Nanobody swaps against a plasmid stabilization protein

The target is a plasmid stabilization protein from Flavobacteriaceae, possibly a single domain of it: MEEQSSYLVEITSKAEQYYWSLLVHLYENHSIESANKKSDEIIALAMSLNVNPQRGSLEEDLAHFNKEFRSLIYRITKRKTVKIIYLIDELTNKVYVTDFFATLMNPDRKKKRS

The starting binder is a nanobody, numbered sequentially along its chain: QVQLQESGGGSVQAGGSLTLSCAASGYTKDIYLMGWFRQAPGKENEGVAAIFVRSGSTTYADSVKGRFTISRDNAKDTVYLRMNSLKPEDTAIYYCASINLDRRRLRAVHYWGQGTQVTVSS

Computed backbone of the complex, before any changes:
């Protein structure tokens, strides 16, 4: 790679609603201090996609939308993770975060959200 | 730093209305979302409503949909929670919260107000 592009990260309105639902879940299941830290770390991880967004794993379950979805994983606990699901638009140097998906809460919901 | 100040709490009979305000001051240009949480005695902290500053999108807990409305006055960095058709179950301390997001430094910080009491009597 001769030059590393910087991207503008945009969180879609639907992803924002999923992020809020995740916040509510965190406060229901963790201390206030832990939920604050986890929620802040999750959104900061999404914003880190401004550099090297190709590092995320391909989401083959979403391939039927004719778009190359990728994800980063944030670990809430040993058994609970959040996938930050996104698309890269190389023509505009933008990353669109489309979902914050908790993997133990609703796996079938991921297939319908794109 | 951001400071959040709630106001507008009080006592009201069931079926009544109240409007809460949350004024943000200090370094407010990085606010990403503002929202309301509530906590009743012996219960967990419950998310009530939120507004995303840039997009204007809003979201609500199922328990308050159709009764509560969140809005923002962009000129004043103030968020309002209009609460109609209040029920005794809405009795709680209501906390304003913000998440501030520094996109250049990849940092997020949570701020909380001191809370305002809402009491709904039957």
């Amino acid at each position: 790679m001769e030059e590393q592009s910087s991207y503008l990260v945009e969180i879609t309105s639907k992803a924002e609603q999923y992020y809020w639902s995740l916040l509510v879940h965190l406060y229901e299941n963790h201390s206030i201090e832990s939920a604050n830290k986890k929620s802040d770390e999750i959104i900061a991880l999404a914003m880190s996609l401004n550099v090297n967004p190709q590092r995320g794993s391909l989401e083959e379950d979403l391939a039927h939308f004719n778009k190359e979805f990728r994800s980063l994983i944030y670990r809430i606990t040993k058994r609970k993770t959040v996938k930050i699901i996104y698309l890269i638009d190389e023509l505009t140097n933008k990353v669109y975060v489309t979902d914050f998906f908790a993997t133990l809460m609703n796996p079938d919901r991921k297939k319908k959200r794109s | 730093q951001v400071q959040l100040q709630e106001s507008g709490g009080g006592s009201v009979q069931a079926g009544g209305s109240l409007t809460l305000s949350c004024a943000a001051s200090g370094y407010t240009k990085d606010i990403y979302l503002m929202g309301w949480f509530r906590q009743a005695p012996g219960k967990e902290n419950e998310g009530v409503a939120a507004i995303f500053v840039r997009s204007g999108s809003t979201t609500y807990a199922d328990s308050v949909k159709g009764r509560f409305t969140i809005s923002r006055d962009n000129a004043k960095d103030t968020v309002y929670l209009r609460m109609n058709s209040l029920k005794p179950e809405d009795t709680a301390i209501y906390y304003c919260a913000s998440i501030n997001l520094d996109r250049r430094r990849l940092r997020a910080v949570h701020y909380w107000g001191q809370g305002t009491q809402v009491t709904v009597s039957s």

The structures and binding effects described here, however plausible, are computed and not measured.

1. How does the Ala50→Ser variant compare with the starting design in affinity? Prediction: It falls short. In the binder's CDR2 loop, both side chains rest against the target's Trp20, and binder Thr59 gains a hydrogen bond to that tryptophan and contact with target Gln17. A hydroxyl may suit this aromatic surface less than a plain methyl does. The starting sequence remains the working design.

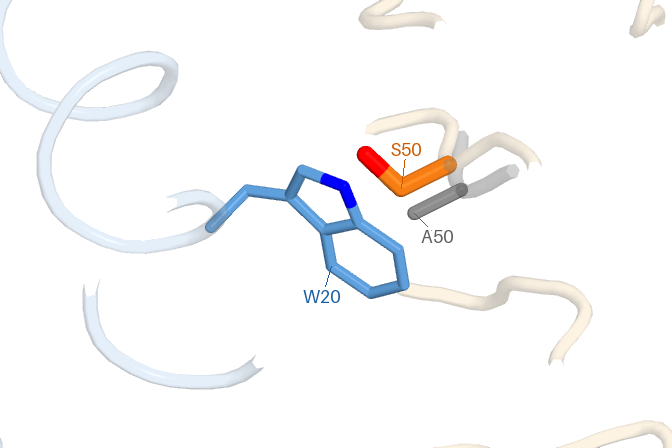
Ala50→Ser beside target Trp20, with the old side chain in gray, the new one in orange and target residues in blue. Here and below, any dashes link polar atoms that lie close in one sampled model; the description keeps to bonds found in a majority of the models.

2. True or false: the His110→Tyr variant binds less tightly than the working design. Prediction: True, and by a wide margin. This CDR3 histidine hydrogen-bonds to the target's Tyr27 and Asp40 and lies against Asn36. Tyrosine bonds instead to Tyr19, Ser39 and the Asp40 backbone, while binder Ile99 loses target Tyr19. The longer side chain probably disturbs a polar site that fits histidine, so His110 stays.

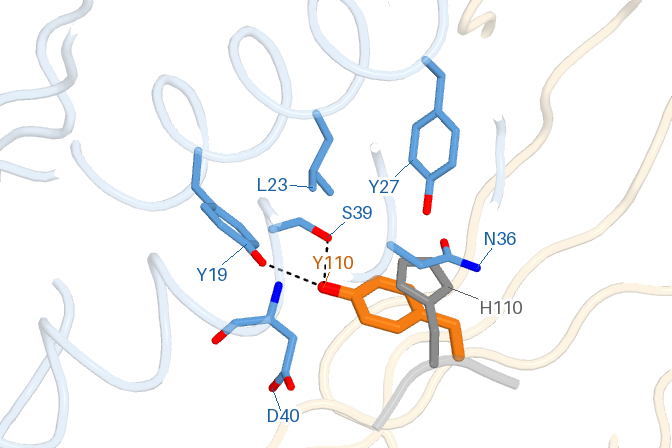
His110→Tyr among target Tyr19, Tyr27, Asn36, Ser39 and Asp40.

3. Is Leu33→Lys favourable or unfavourable for binding? Prediction: Strongly unfavourable. The CDR1 leucine leans on the target's Tyr19, whereas the lysine variant yields no reliable bound arrangement from which to read contacts. A charge is plausibly costly to bury beside this aromatic patch. The swap is dropped.

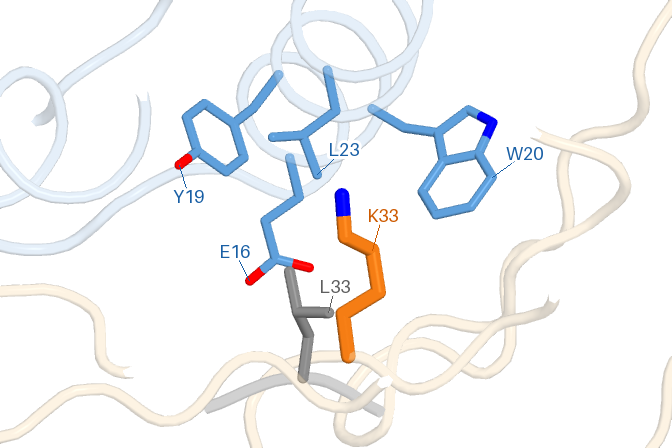
Leu33→Lys near target Glu16, Tyr19, Trp20 and Leu23.

4. What happens to binding with Thr59→Pro? Prediction: It likely goes up. Threonine and proline both sit against the target's Trp20, so the contacts alone do not explain the gain. Proline's compact, nonpolar ring may fit the tryptophan better or steady this end of CDR2. Pro59 enters the working design.

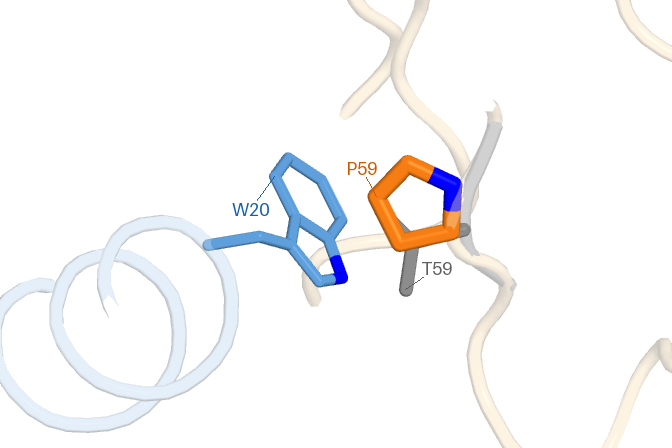
Thr59→Pro next to target Trp20.

5. Does Phe52→Leu raise affinity? Prediction: No, it reduces affinity sharply. In the working design, this CDR2 ring spans the target's Glu16, Tyr19 and Trp20. Leucine reaches Glu16 and Gln17 but neither aromatic residue. Other contacts shift too, and a new salt bridge from binder Arg107 to target Asp40 does not make up the loss. A broad ring seems to matter here, and Phe52 is retained.

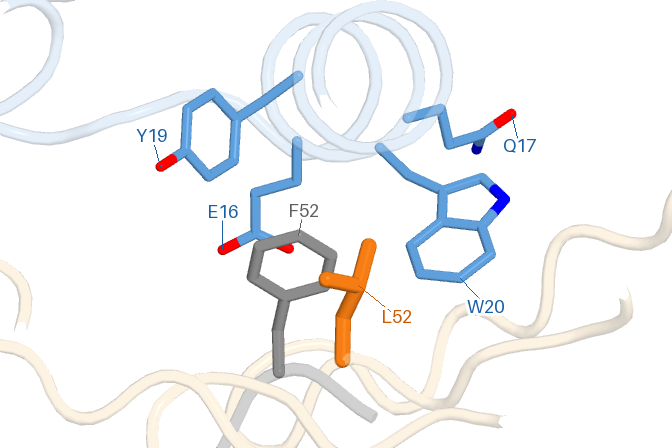
Phe52→Leu with target Glu16, Gln17, Tyr19 and Trp20.

6. Does the binder hold the target better with Phe52→Arg? Prediction: No, far worse. Arginine might in principle pair with the target's Glu16, but the variant settles into no trustworthy pose. Taken with the leucine result, this suggests that the position depends on aromatic packing against target Tyr19 and Trp20. Phenylalanine stays.

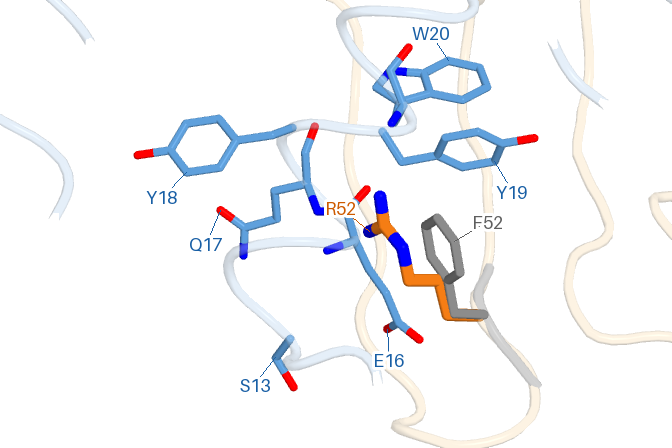
Phe52→Arg, laid onto the earlier design's pose, near target Glu16, Tyr19 and Trp20.

7. Where does the Leu106→Tyr variant stand against the working design? Prediction: It matches it closely. The CDR3 leucine covers the target's Met47 and Ser48, while tyrosine contacts and hydrogen-bonds to Asn50 instead. The polar contact apparently offsets the lost packing and no more, so leucine is kept.

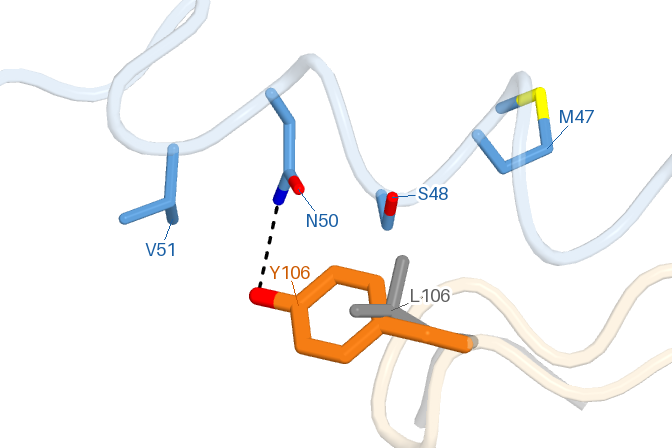
Leu106→Tyr by target Met47, Ser48 and Asn50.

8. True or false: Leu33→Gln weakens binding. Prediction: False; binding is roughly equal. Glutamine gives up leucine's packing on target Tyr19 and only grazes Tyr19, Trp20 and Leu23. Contact with target Leu23 also passes from binder Ile99 to Phe37. Since a neutral polar residue is tolerated, lysine's charge looks a likelier problem than the loss of leucine. The working design is unchanged.

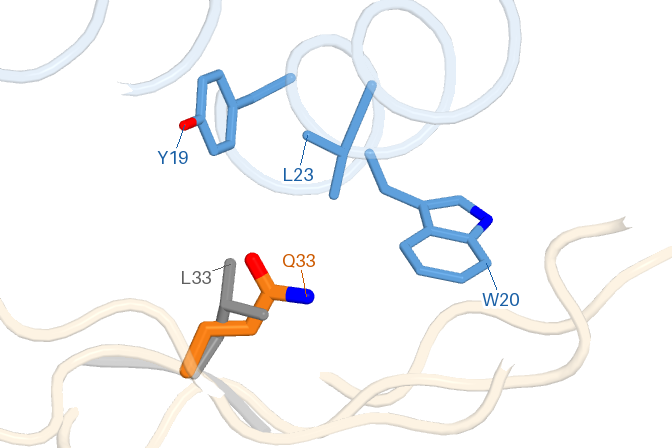
Leu33→Gln near target Tyr19, Trp20 and Leu23.

9. Would Pro59→Leu help or hinder binding? Prediction: It hinders. Leucine keeps proline's contact with the target's Trp20 and adds Gln17. With both threonine and leucine behind proline, its shape or rigidity probably counts for more than nonpolar bulk. Pro59 remains.

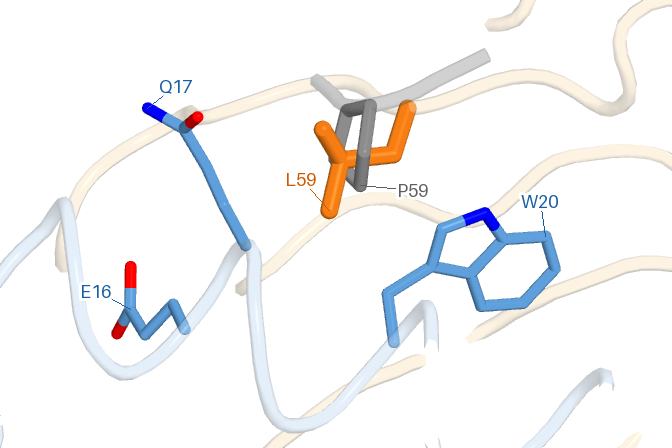
Pro59→Leu alongside target Glu16, Gln17 and Trp20.

10. What becomes of binding in the Tyr32→His variant? Prediction: It likely goes down. The CDR1 tyrosine hydrogen-bonds to the target's Glu16 and presses against Glu16 and Ile43. Histidine merely brushes Ile11 and Glu16, and binder Phe52 loses target Tyr19. The smaller ring seems too short to do tyrosine's work, and the swap is set aside.

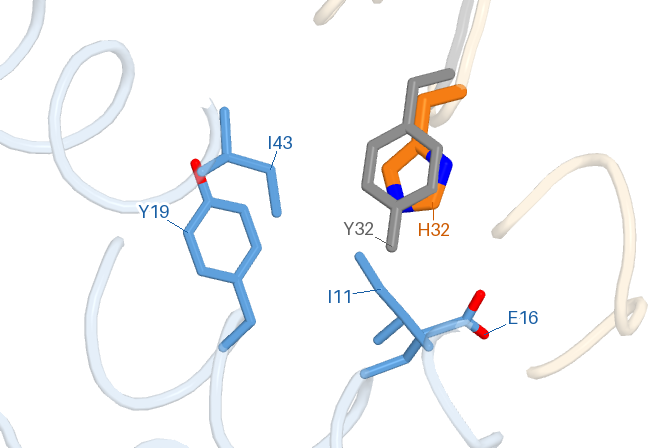
Tyr32→His amid target Ile11, Glu16, Tyr19 and Ile43.

11. Is Ser57→Asp a swap that gains affinity? Prediction: No, affinity is essentially unchanged. The CDR2 serine skims the target's Ser13, Glu16 and Gln17. Aspartate hydrogen-bonds to Ser13 but brings its negative charge close to that of Glu16, and the two effects may cancel. Serine stays.

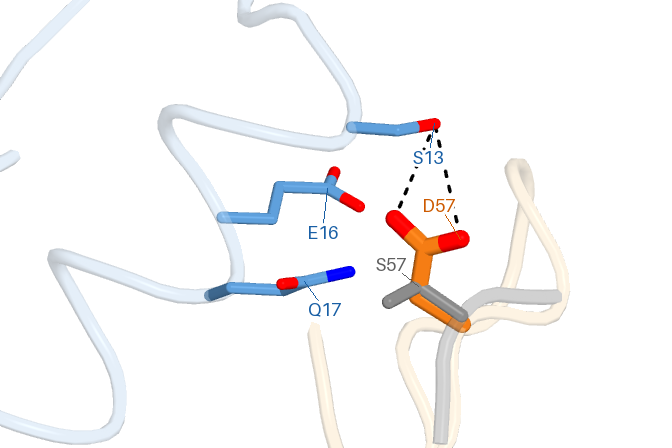
Ser57→Asp near target Ser13, Glu16 and Gln17.

12. Is the target bound better with Arg103→Ser? Prediction: No, about the same. In the working design, this CDR3 arginine makes only glancing contact with the target's Val9 and Met47, and serine just reaches Met47. Neither the length nor the charge appears to contribute much. The swap is not adopted.

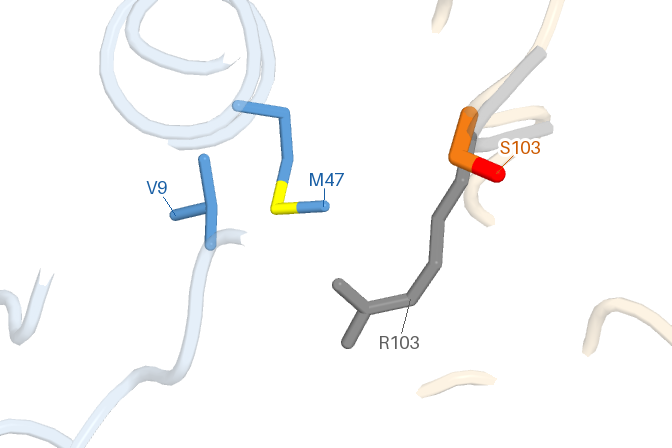
Arg103→Ser near target Val9 and Met47.

13. How does the Val109→Ser variant measure up to the working design? Prediction: It outperforms it. Either CDR3 side chain has only slight contact with the target's Asp40. Binder Tyr32 gains packing on target Tyr19, while binder His110 loses a backbone hydrogen bond to Asp40. These shifts do not clearly explain the gain, though a small polar residue may be more at home beside an acid. Ser109 joins Pro59 in the working design.

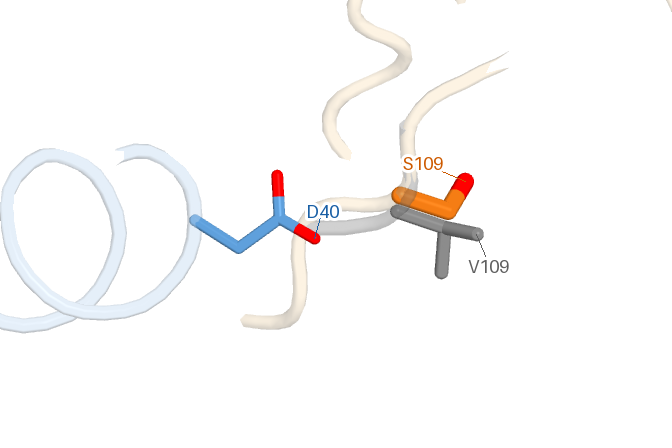
Val109→Ser beside target Asp40.

14. True or false: the Leu33→Met variant grips less tightly than the working design. Prediction: False; the two are about level. Methionine exchanges leucine's contact with target Tyr19 for one with Leu23. As with glutamine, an uncharged side chain seems acceptable without any particular partner. Leucine is left in place.

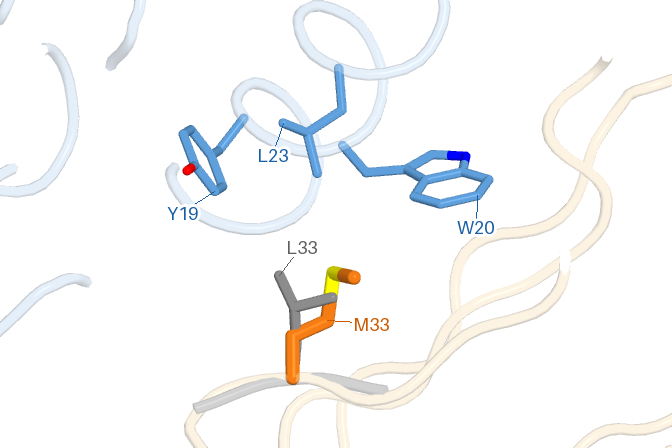
Leu33→Met with target Tyr19, Trp20 and Leu23.

15. With Ser109 now present, is Ser57→Asp favourable or unfavourable? Prediction: Neither; it looks neutral. Serine's light contacts with target Ser13, Glu16 and Gln17 again give way to an aspartate near the like-charged Glu16, this time with no bond to Ser13. Getting the same outcome with or without that bond suggests that the position simply carries little weight. Ser57 is kept.

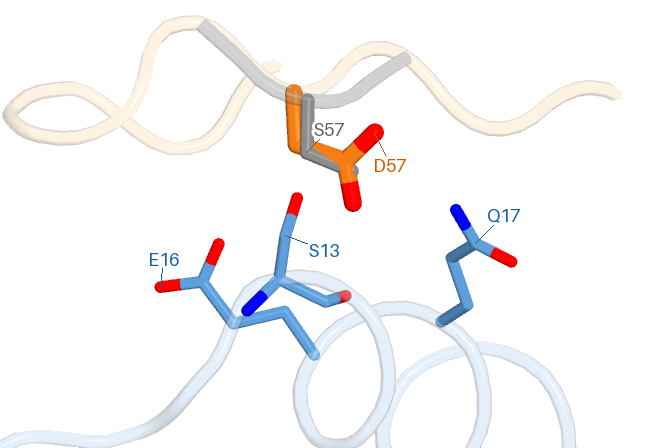
Ser57→Asp in the Ser109 background, near target Ser13, Glu16 and Gln17.

16. What does Ile99→Gly do to binding? Prediction: It likely stays put. The CDR3 isoleucine nestles against the target's Tyr19 and Leu23, whereas glycine makes no lasting contact. Binder Tyr32 moves its hydrogen bond from target Glu16 to Tyr19, and binder Ser109 gains a backbone hydrogen bond to target Asp40. Binder Leu33 and Leu101 lose target Tyr19 and Ile43, respectively. The rearrangement may compensate, or isoleucine may add little. Ile99 stays for this trial.

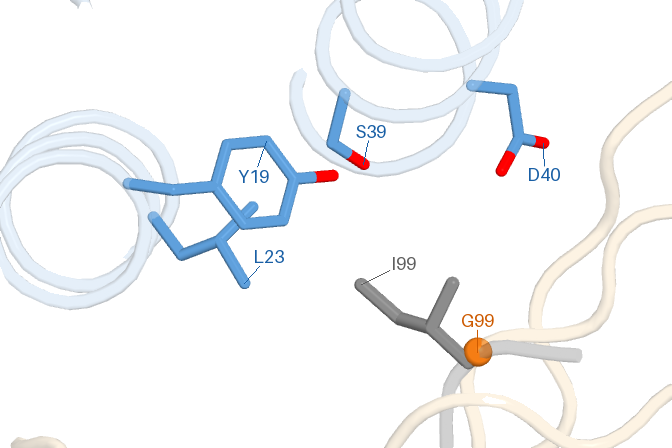
Ile99→Gly near target Tyr19, Leu23, Ser39 and Asp40.

17. Does Ile99→Phe bring a gain in affinity? Prediction: Yes, affinity improves. Phenylalanine keeps isoleucine's contact with target Leu23 and trades Tyr19 for Tyr27. Binder Tyr32, Leu33 and Leu101 shift just as they do with glycine, so those shifts alone are unlikely to be responsible. The ring's packing against target Leu23 and Tyr27 is the more plausible cause. Phe99 is carried forward.

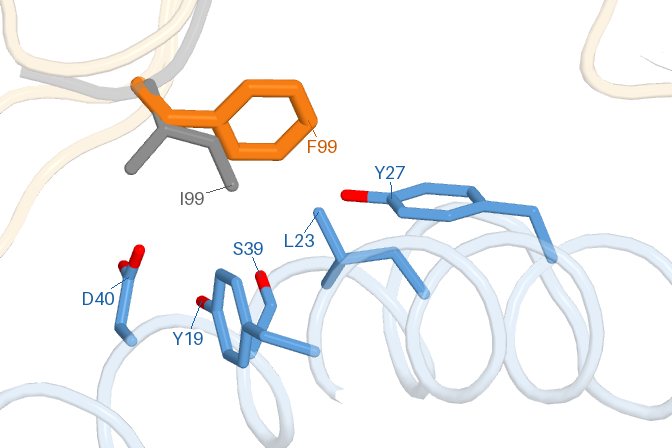
Ile99→Phe among target Tyr19, Leu23, Tyr27, Ser39 and Asp40.

The best design overall carries Thr59→Pro + Val109→Ser + Ile99→Phe. It has a confidently modelled interface and is predicted to bind far better than the starting design.

Its sequence is: QVQLQESGGGSVQAGGSLTLSCAASGYTKDIYLMGWFRQAPGKENEGVAAIFVRSGSTPYADSVKGRFTISRDNAKDTVYLRMNSLKPEDTAIYYCASFNLDRRRLRASHYWGQGTQVTVSS

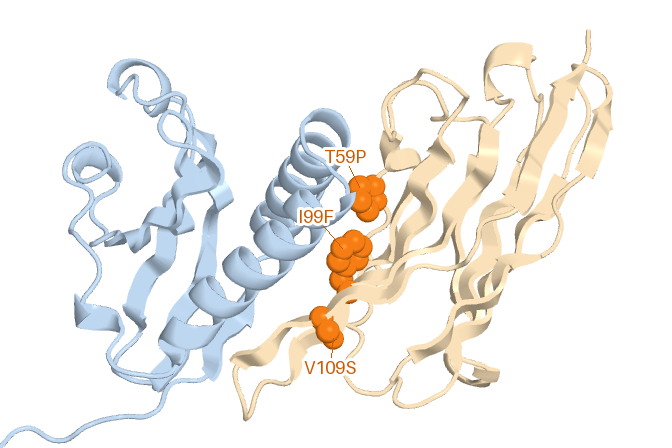
The final complex, with the target in pale blue, the binder in pale orange and the side chains that differ from the start as orange spheres.

What does this target want from a binder? The predictions favour nonpolar cover for the helical face formed by its Tyr19, Trp20, Leu23 and Tyr27. On the binder, that means aromatic rings at Phe52 and Phe99, a small Ala50 and a compact Pro59 against the tryptophan, and the reach of Tyr32 to target Tyr19 and Ile43. The binder's framework residues Phe37 and Trp112 also meet this face, though neither was varied.

Around that patch, the predictions favour well-fitted polar residues. Binder His110 sits at target Asn36 and Asp40, with a small Ser109 next to it, while the untested Arg54 and Ser55 pair with target Glu16. Binder Leu101, Arg103 and Leu106 cover target Met47, but positions 103 and 106, like 57, tolerate the swaps tried, and position 33 accepts both uncharged alternatives.

The binder swaps to avoid, on these predictions, are above all lysine at 33, leucine or arginine at 52 and tyrosine at 110, followed by serine at 50, histidine at 32 and leucine in place of Pro59. A new hydrogen bond or salt bridge is no guarantee of better predicted binding, especially when an existing fit is lost with it.